# Antibody Fv design against a charged helical site on a bacterial HEPN domain protein

The site posed a problem of mixed chemistry. On the target, a bacterial HEPN domain-containing protein, glutamates and arginines crowded together near the end of the chain, beside small hydrophobic patches on the helices. A binder had to accommodate both signs of charge within a short distance and replace the hydrogen bonds to water that it displaced.

Target sequence: MSGRIDPSWLVFDSVENAEHDRCVDCFSRPDGSLGFEEFRRDVEDGGAWTPVQHYSGLSYKTKDEALLAARKAVVWLAEALERRTR

Starting Fv: VH: QVQLVESGGGVVRPGRSLRLSCAASGFTFDDYKDNWVRQAPGKGLEWVAYISLSGLEKYYRDSVKGRFTISRDDSKNTLYLQMNSLRTEDTAVYYCARALLLDTLLLLVLLVMGVWGLGTTVTVSS VL: DIVMTQSPLSLSVTPGEPASISCRSSQSVVNKDGINFLDWYLQKPGHSPQLLIYLASNRYSGVPDRFSGSGSGTEYTLKISRVEAEDVGVYYCMQDKYDPYTFGQGTKLEIK

All structures were computed models, and all binding outcomes were predictions drawn from them rather than measurements. Numbering runs sequentially along each chain, not by an antibody scheme. Binder residues are marked VH or VL, and unmarked residues belong to the target.

In the starting model, CDR-H2 met Glu79, VH Lys33 paired with Glu82, and a leucine-rich CDR-H3 lay across Leu67, Leu81, Glu82 and Thr85. The VL loops gathered around Thr85 and the last residue, Arg86.

## The VH loops along the helices

The first mutant, with lysine in place of VH Leu101, was predicted to bind about as strongly as the starting design. This CDR-H3 leucine had only grazed Arg71. Lysine packed against it but brought like charges together, so added contact and repulsion may have cancelled. The starting design remained the running best.

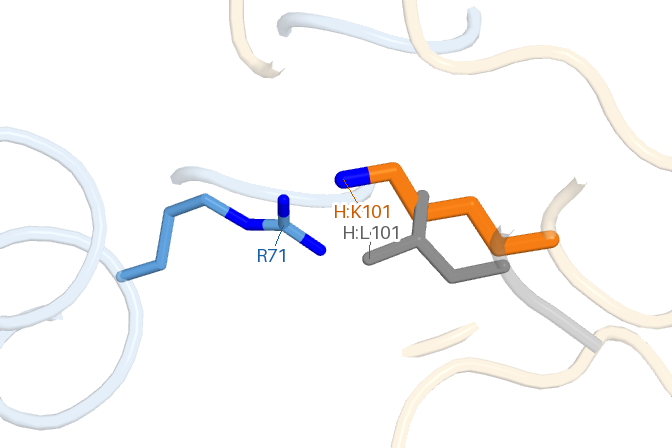
Lysine in place of VH Leu101 beside Arg71, with the old side chain gray, the new one orange and the target blue. The close-ups each come from a single predicted structure, whose polar contacts are dashed; the text follows the consensus of the predictions, so the two can differ.

With asparagine in place of VH Gly55, predicted binding held steady. The CDR-H2 glycine had lain at the fringe of Glu79, and asparagine found no lasting partner. VH Tyr50 and VL Asp99 picked up contacts with Arg83 to no evident benefit, and the swap was not kept.

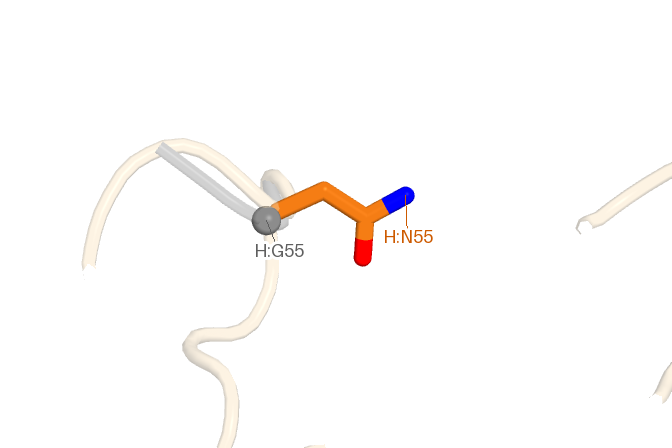
Asparagine in place of VH Gly55, with no target residue near enough to draw.

The mutant with arginine in place of VH Leu107 gained predicted affinity and became the running best. Leucine had packed against Leu67, whereas arginine only brushed Asp13, Leu67, Leu81, Arg84 and Thr85. Elsewhere, the backbone of VH Leu106 gained a hydrogen bond to Arg71, and VL Lys32 gained one to the Arg84 backbone. The benefit may therefore have come from how the surrounding loops settled.

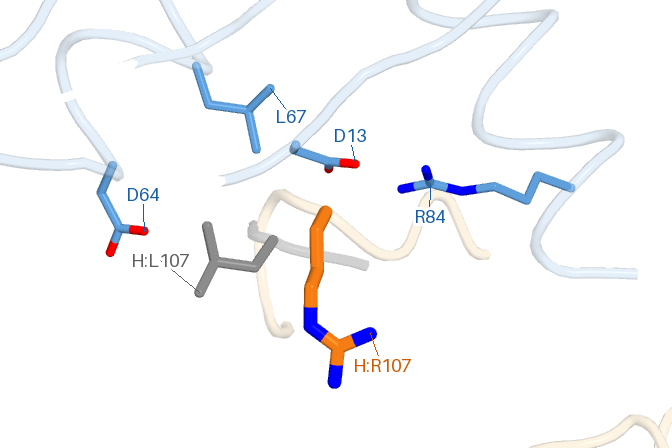
Arginine in place of VH Leu107, with Asp13, Asp64, Leu67 and Arg84.

## CDR-H3 and the VL loops around the chain end

Compared with the running best, the mutant carrying aspartate in place of VH Leu101 and tryptophan in place of VL Tyr101 showed a large loss of predicted affinity. The original residues had made only glancing contact, with Arg71 and Arg86 respectively. The mutant could not be placed reliably on the target, so contacts could not explain the loss or assign it to either swap. Both were dropped.

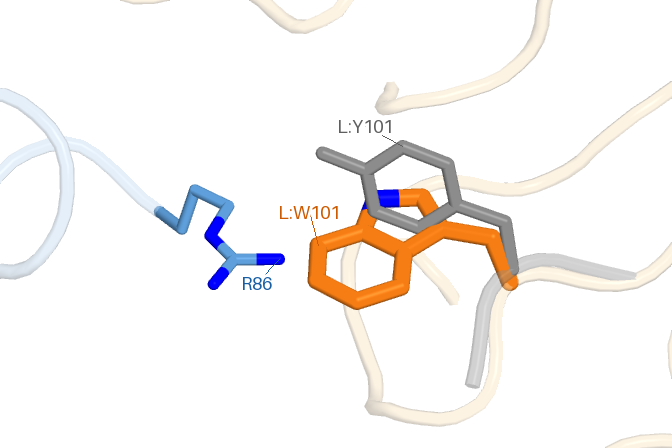
Tryptophan in place of VL Tyr101 near Arg86, laid onto the earlier design's pose.

Modelled on the target, the mutant with arginine in place of VL Lys32 seemed no different as a binder. Either positive side chain donated a hydrogen bond from CDR-L1 to the Arg84 backbone, which probably made them interchangeable. Lysine stayed.

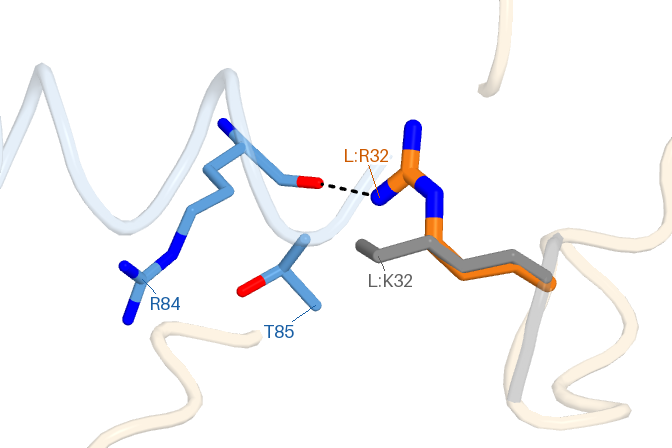
Arginine in place of VL Lys32, with Arg84 and Thr85.

A mutant combining glutamine in place of VL Asn31 with lysine in place of VL Tyr101 was predicted to bind far less strongly than the running best. Asparagine had hydrogen-bonded to the Thr85 backbone, and the new complex was too uncertain to read. A longer amide might have overshot that bond, or lysine might have repelled Arg86, but neither swap was tested alone. Neither was kept.

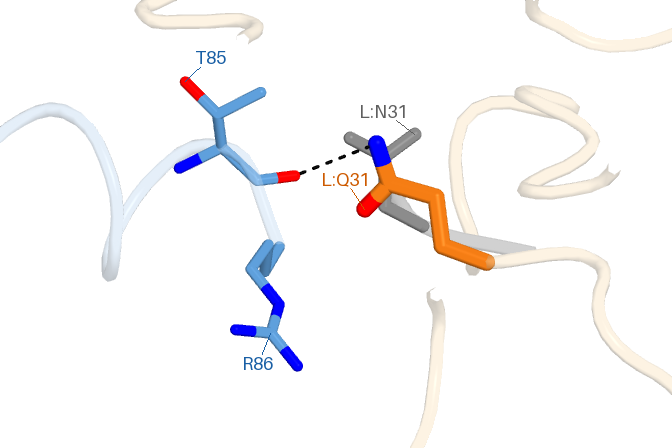
Glutamine in place of VL Asn31, with Thr85 and Arg86.

For leucine in place of VH Val109 together with phenylalanine in place of VH Leu111, computed binding was essentially unchanged. The new leucine kept valine's packing against Leu81 and Glu82 and reached Arg71 and Ala78, but lost the backbone hydrogen bond to Thr85. Phenylalanine rested on Glu82 as its predecessor had. The extra bulk appeared to trade some contacts for others, and the pair was set aside.

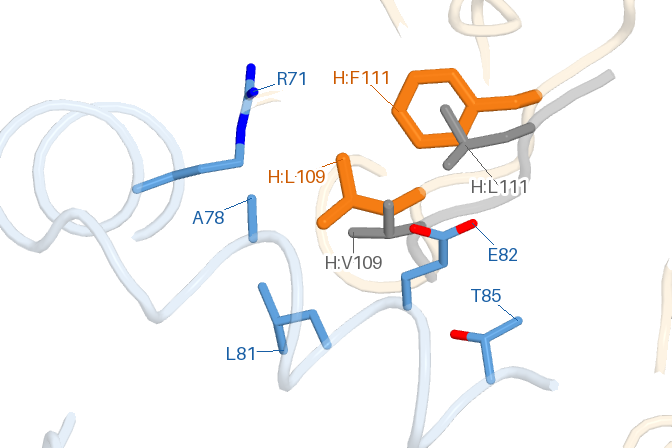
Leucine in place of VH Val109 and phenylalanine in place of VH Leu111, with Arg71, Ala78, Leu81, Glu82 and Thr85.

The mutant with aspartate in place of VL Asn31 lost a great deal of predicted affinity and was discarded. No dependable complex emerged. Aspartate is close to asparagine in shape but is charged and lacks its side-chain donor, which suggested that the hydrogen bond to the Thr85 backbone needed the neutral amide.

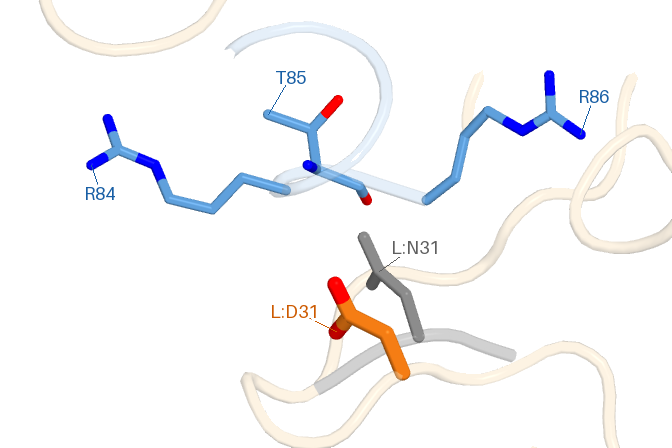
Aspartate in place of VL Asn31, with Arg84, Thr85 and Arg86.

## CDR-H2 at Glu79 and CDR-L3 at Arg86

Relative to the running best, the binder carrying threonine in place of VH Ser54 showed no real change in predicted affinity. Threonine preserved serine's backbone and side-chain hydrogen bonds to Glu79, as their shared hydroxyl would suggest, while packing shifted from Val75 to Glu79. The swap was not adopted.

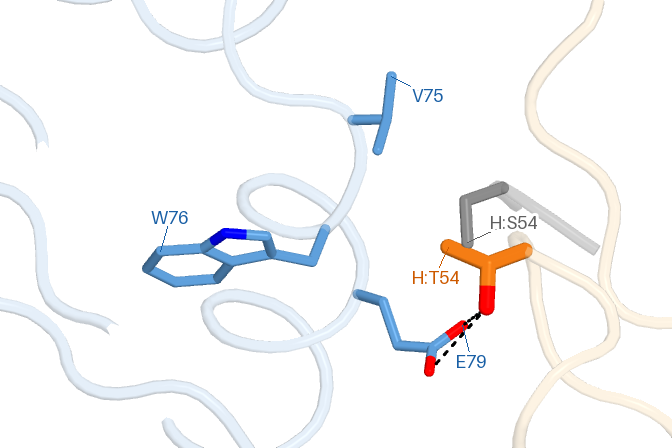
Threonine in place of VH Ser54, with Val75, Trp76 and Glu79.

As modelled, the mutant with glutamine in place of VL Asp99 appeared a far weaker binder and was rejected. The aspartate had formed salt bridges with Arg83 and Arg86. The mutant's position on the target was unresolved, but loss of the negative charge between those arginines was a likely cause.

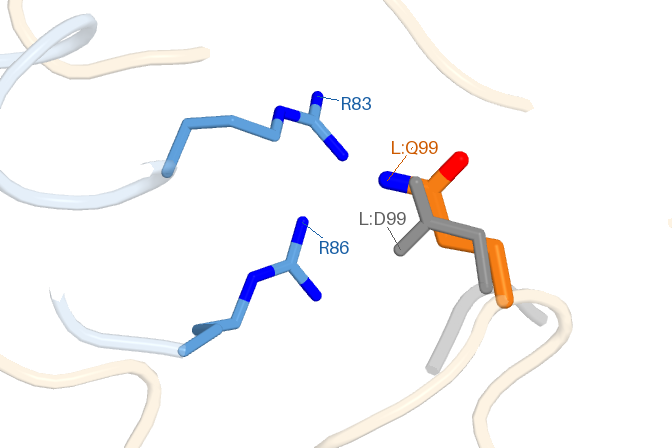
Glutamine in place of VL Asp99, laid onto the earlier design's pose, with Arg83 and Arg86.

With tyrosine in place of VL Asp99, the Fv was expected to bind far less strongly than the running best. It too lacked a trustworthy pose. An amide and an aromatic ring had now fared alike, pointing to the missing salt bridges as the common cause, and aspartate stayed.

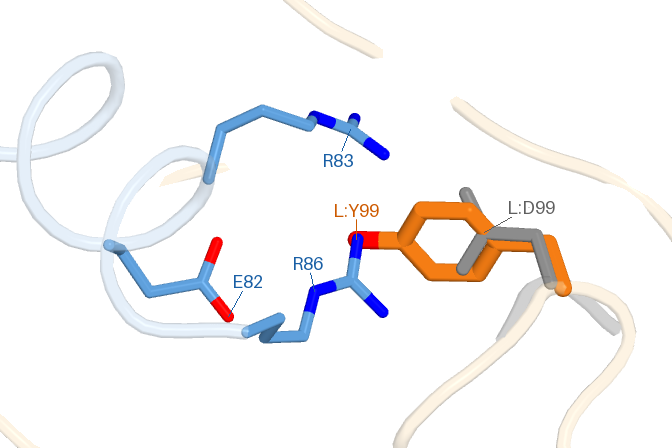
Tyrosine in place of VL Asp99, laid onto the earlier design's pose, with Glu82, Arg83 and Arg86.

Glutamate in place of VL Asp96 left predicted binding about level. Aspartate had made a backbone hydrogen bond to Arg86, while glutamate only skimmed that residue, so the bond seemed dispensable. The running best was unchanged.

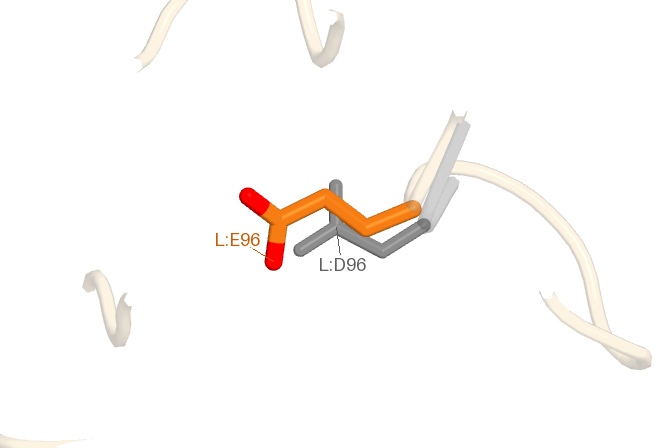
Glutamate in place of VL Asp96, with no target residue near enough to draw.

The mutant with glutamine in place of VL Lys97 lost predicted affinity and was not kept. Glutamine retained lysine's hydrogen bond to the Arg86 backbone and added packing and a bond through its own backbone, so the contacts did not explain the loss. Possibly lysine's charge had suited the carboxylate at the end of the modelled chain.

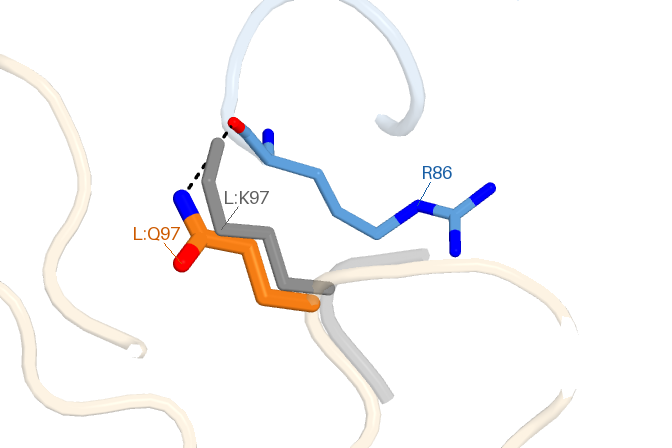
Glutamine in place of VL Lys97, with Arg86.

## The helical face from Arg71 to Arg83

Against the running best, the binder carrying glutamate in place of VH Asp31 and lysine in place of VH Ser54 showed a gain in predicted affinity. The CDR-H1 aspartate had scarcely reached Ala78, whereas the longer glutamate formed a salt bridge with Arg71. Lysine gave up serine's side-chain hydrogen bond to Glu79 but kept the backbone bond and packed against Val75 and Glu79. The backbones of VH Gly55 and VH Leu56 also bonded to Glu79, suggesting that the loop cradled it more closely. Neither swap could be credited alone, and both were carried forward.

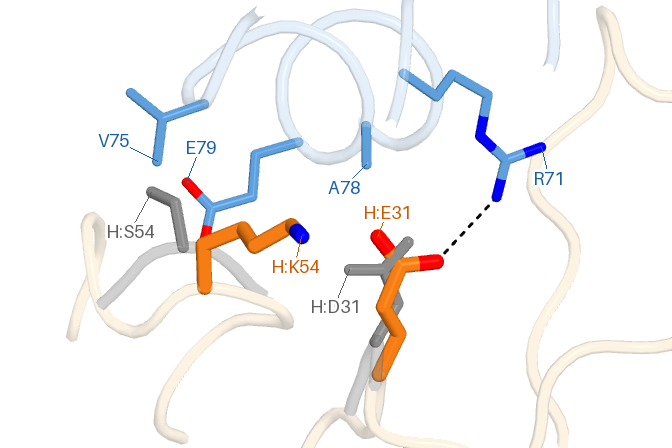
Lysine in place of VH Ser54 and glutamate in place of VH Asp31, with Arg71, Val75, Ala78 and Glu79.

With asparagine in place of VH Ser52, predicted binding improved, giving a new running best. Serine had hydrogen-bonded to Glu79, while asparagine still packed there but bonded to Glu82. The backbone of VH Glu57 now engaged Glu79, so the longer side chain may have let the loop satisfy both glutamates. The gain came despite loss of the salt bridge between VH Glu31 and Arg71.

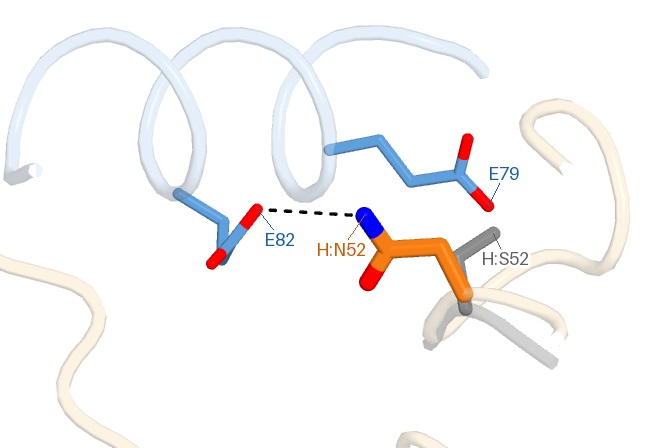
Asparagine in place of VH Ser52, with Glu79 and Glu82.

In its modelled complex, the mutant with serine in place of VH Asn52 and leucine in place of VL Val29 seemed a weaker binder. Serine bonded to Glu79 instead of Glu82, and the VH Glu57 backbone bond disappeared. Neither residue at VL position 29 held contact with the target, so undoing the previous swap was the likelier cause. The pair was dropped.

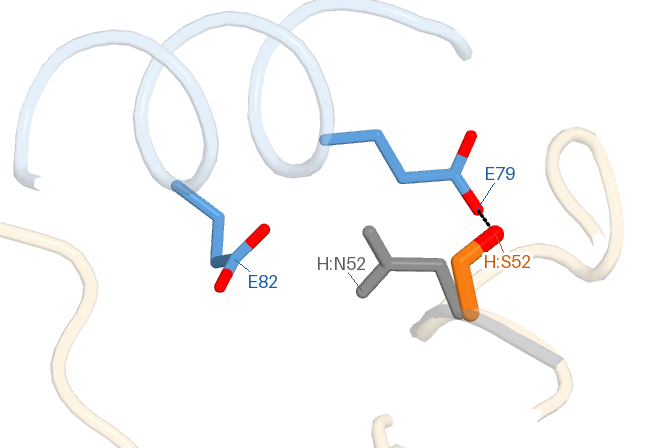
Serine in place of VH Asn52, with Glu79 and Glu82.

The mutant with tyrosine in place of VH Asn52 and threonine in place of VH Val109 was predicted to bind far less strongly than the running best. Tyrosine packed against Ala78, Glu79 and Glu82 without asparagine's hydrogen bond, and VH Lys54 and VH Gly55 lost their backbone bonds to Glu79. Threonine kept valine's contacts and added a hydrogen bond to Arg71. The ring may have wedged CDR-H2 away from Glu79, although the swaps were not separated. Both were discarded.

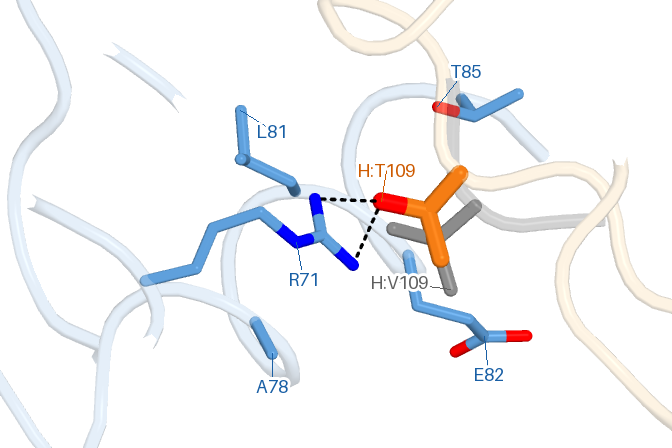
Threonine in place of VH Val109, with Arg71, Ala78, Leu81, Glu82 and Thr85.

For aspartate in place of VH Glu57 with histidine in place of VL Tyr101, computed binding held steady. The shorter acid kept the Arg83 salt bridge and the backbone bond to Glu79, and its charge no longer crowded Glu79, though it remained near Glu82. Histidine, like tyrosine, made only marginal contact with Arg86. The main interactions appeared intact, and the running best stood.

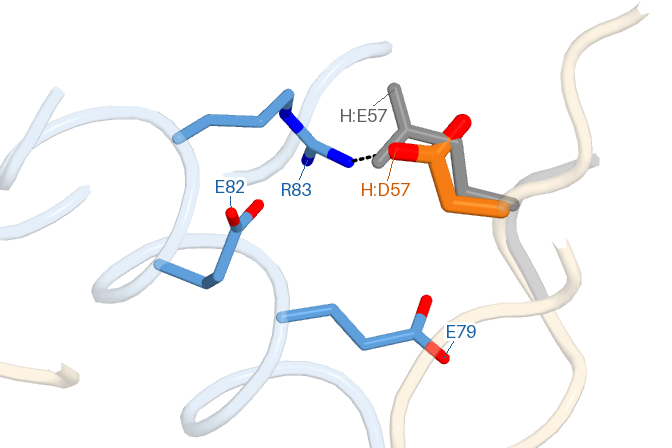
Aspartate in place of VH Glu57, with Glu79, Glu82 and Arg83.

## The whole interface

The best design overall carried glutamate in place of VH Asp31, asparagine in place of VH Ser52, lysine in place of VH Ser54 and arginine in place of VH Leu107. It was predicted to bind far better than the starting Fv, and its interface was modelled with confidence.

Final Fv: VH: QVQLVESGGGVVRPGRSLRLSCAASGFTFDEYKDNWVRQAPGKGLEWVAYINLKGLEKYYRDSVKGRFTISRDDSKNTLYLQMNSLRTEDTAVYYCARALLLDTLLRLVLLVMGVWGLGTTVTVSS VL: DIVMTQSPLSLSVTPGEPASISCRSSQSVVNKDGINFLDWYLQKPGHSPQLLIYLASNRYSGVPDRFSGSGSGTEYTLKISRVEAEDVGVYYCMQDKYDPYTFGQGTKLEIK

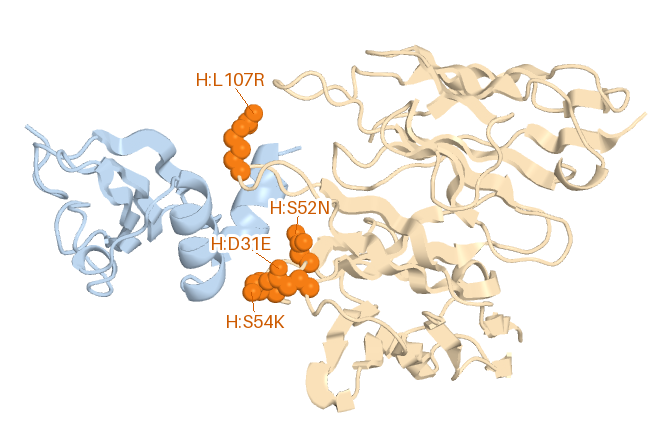
The final complex, with the target pale blue, the binder pale orange and the side chains that differ from the start as orange spheres.

Along the helices, the predictions favored a CDR-H2 that held Glu79 through the backbone of VH residues 54 to 57, with asparagine at VH 52 reaching Glu82 and either acid at VH 57 pairing with Arg83. A hydroxyl at VH 54 was not required, since lysine there was favored in combination with glutamate at VH 31. In CDR-H3, they preferred arginine to leucine at VH 107, while larger hydrophobic residues at VH 109 and VH 111 together added nothing. VH Lys33, VH Tyr50 and VL Phe37 contacted the target in both the starting and final models but were never varied.

At the chain end, the predictions favored a short neutral amide at VL 31 for the Thr85 backbone, lysine at VL 97 for the Arg86 backbone, and aspartate at VL 99 for Arg83 and Arg86. They argued against neutralizing either of those charges, against an acid at VL 31 and, less certainly, against a bulky ring at VH 52 or tryptophan or lysine at VL 101.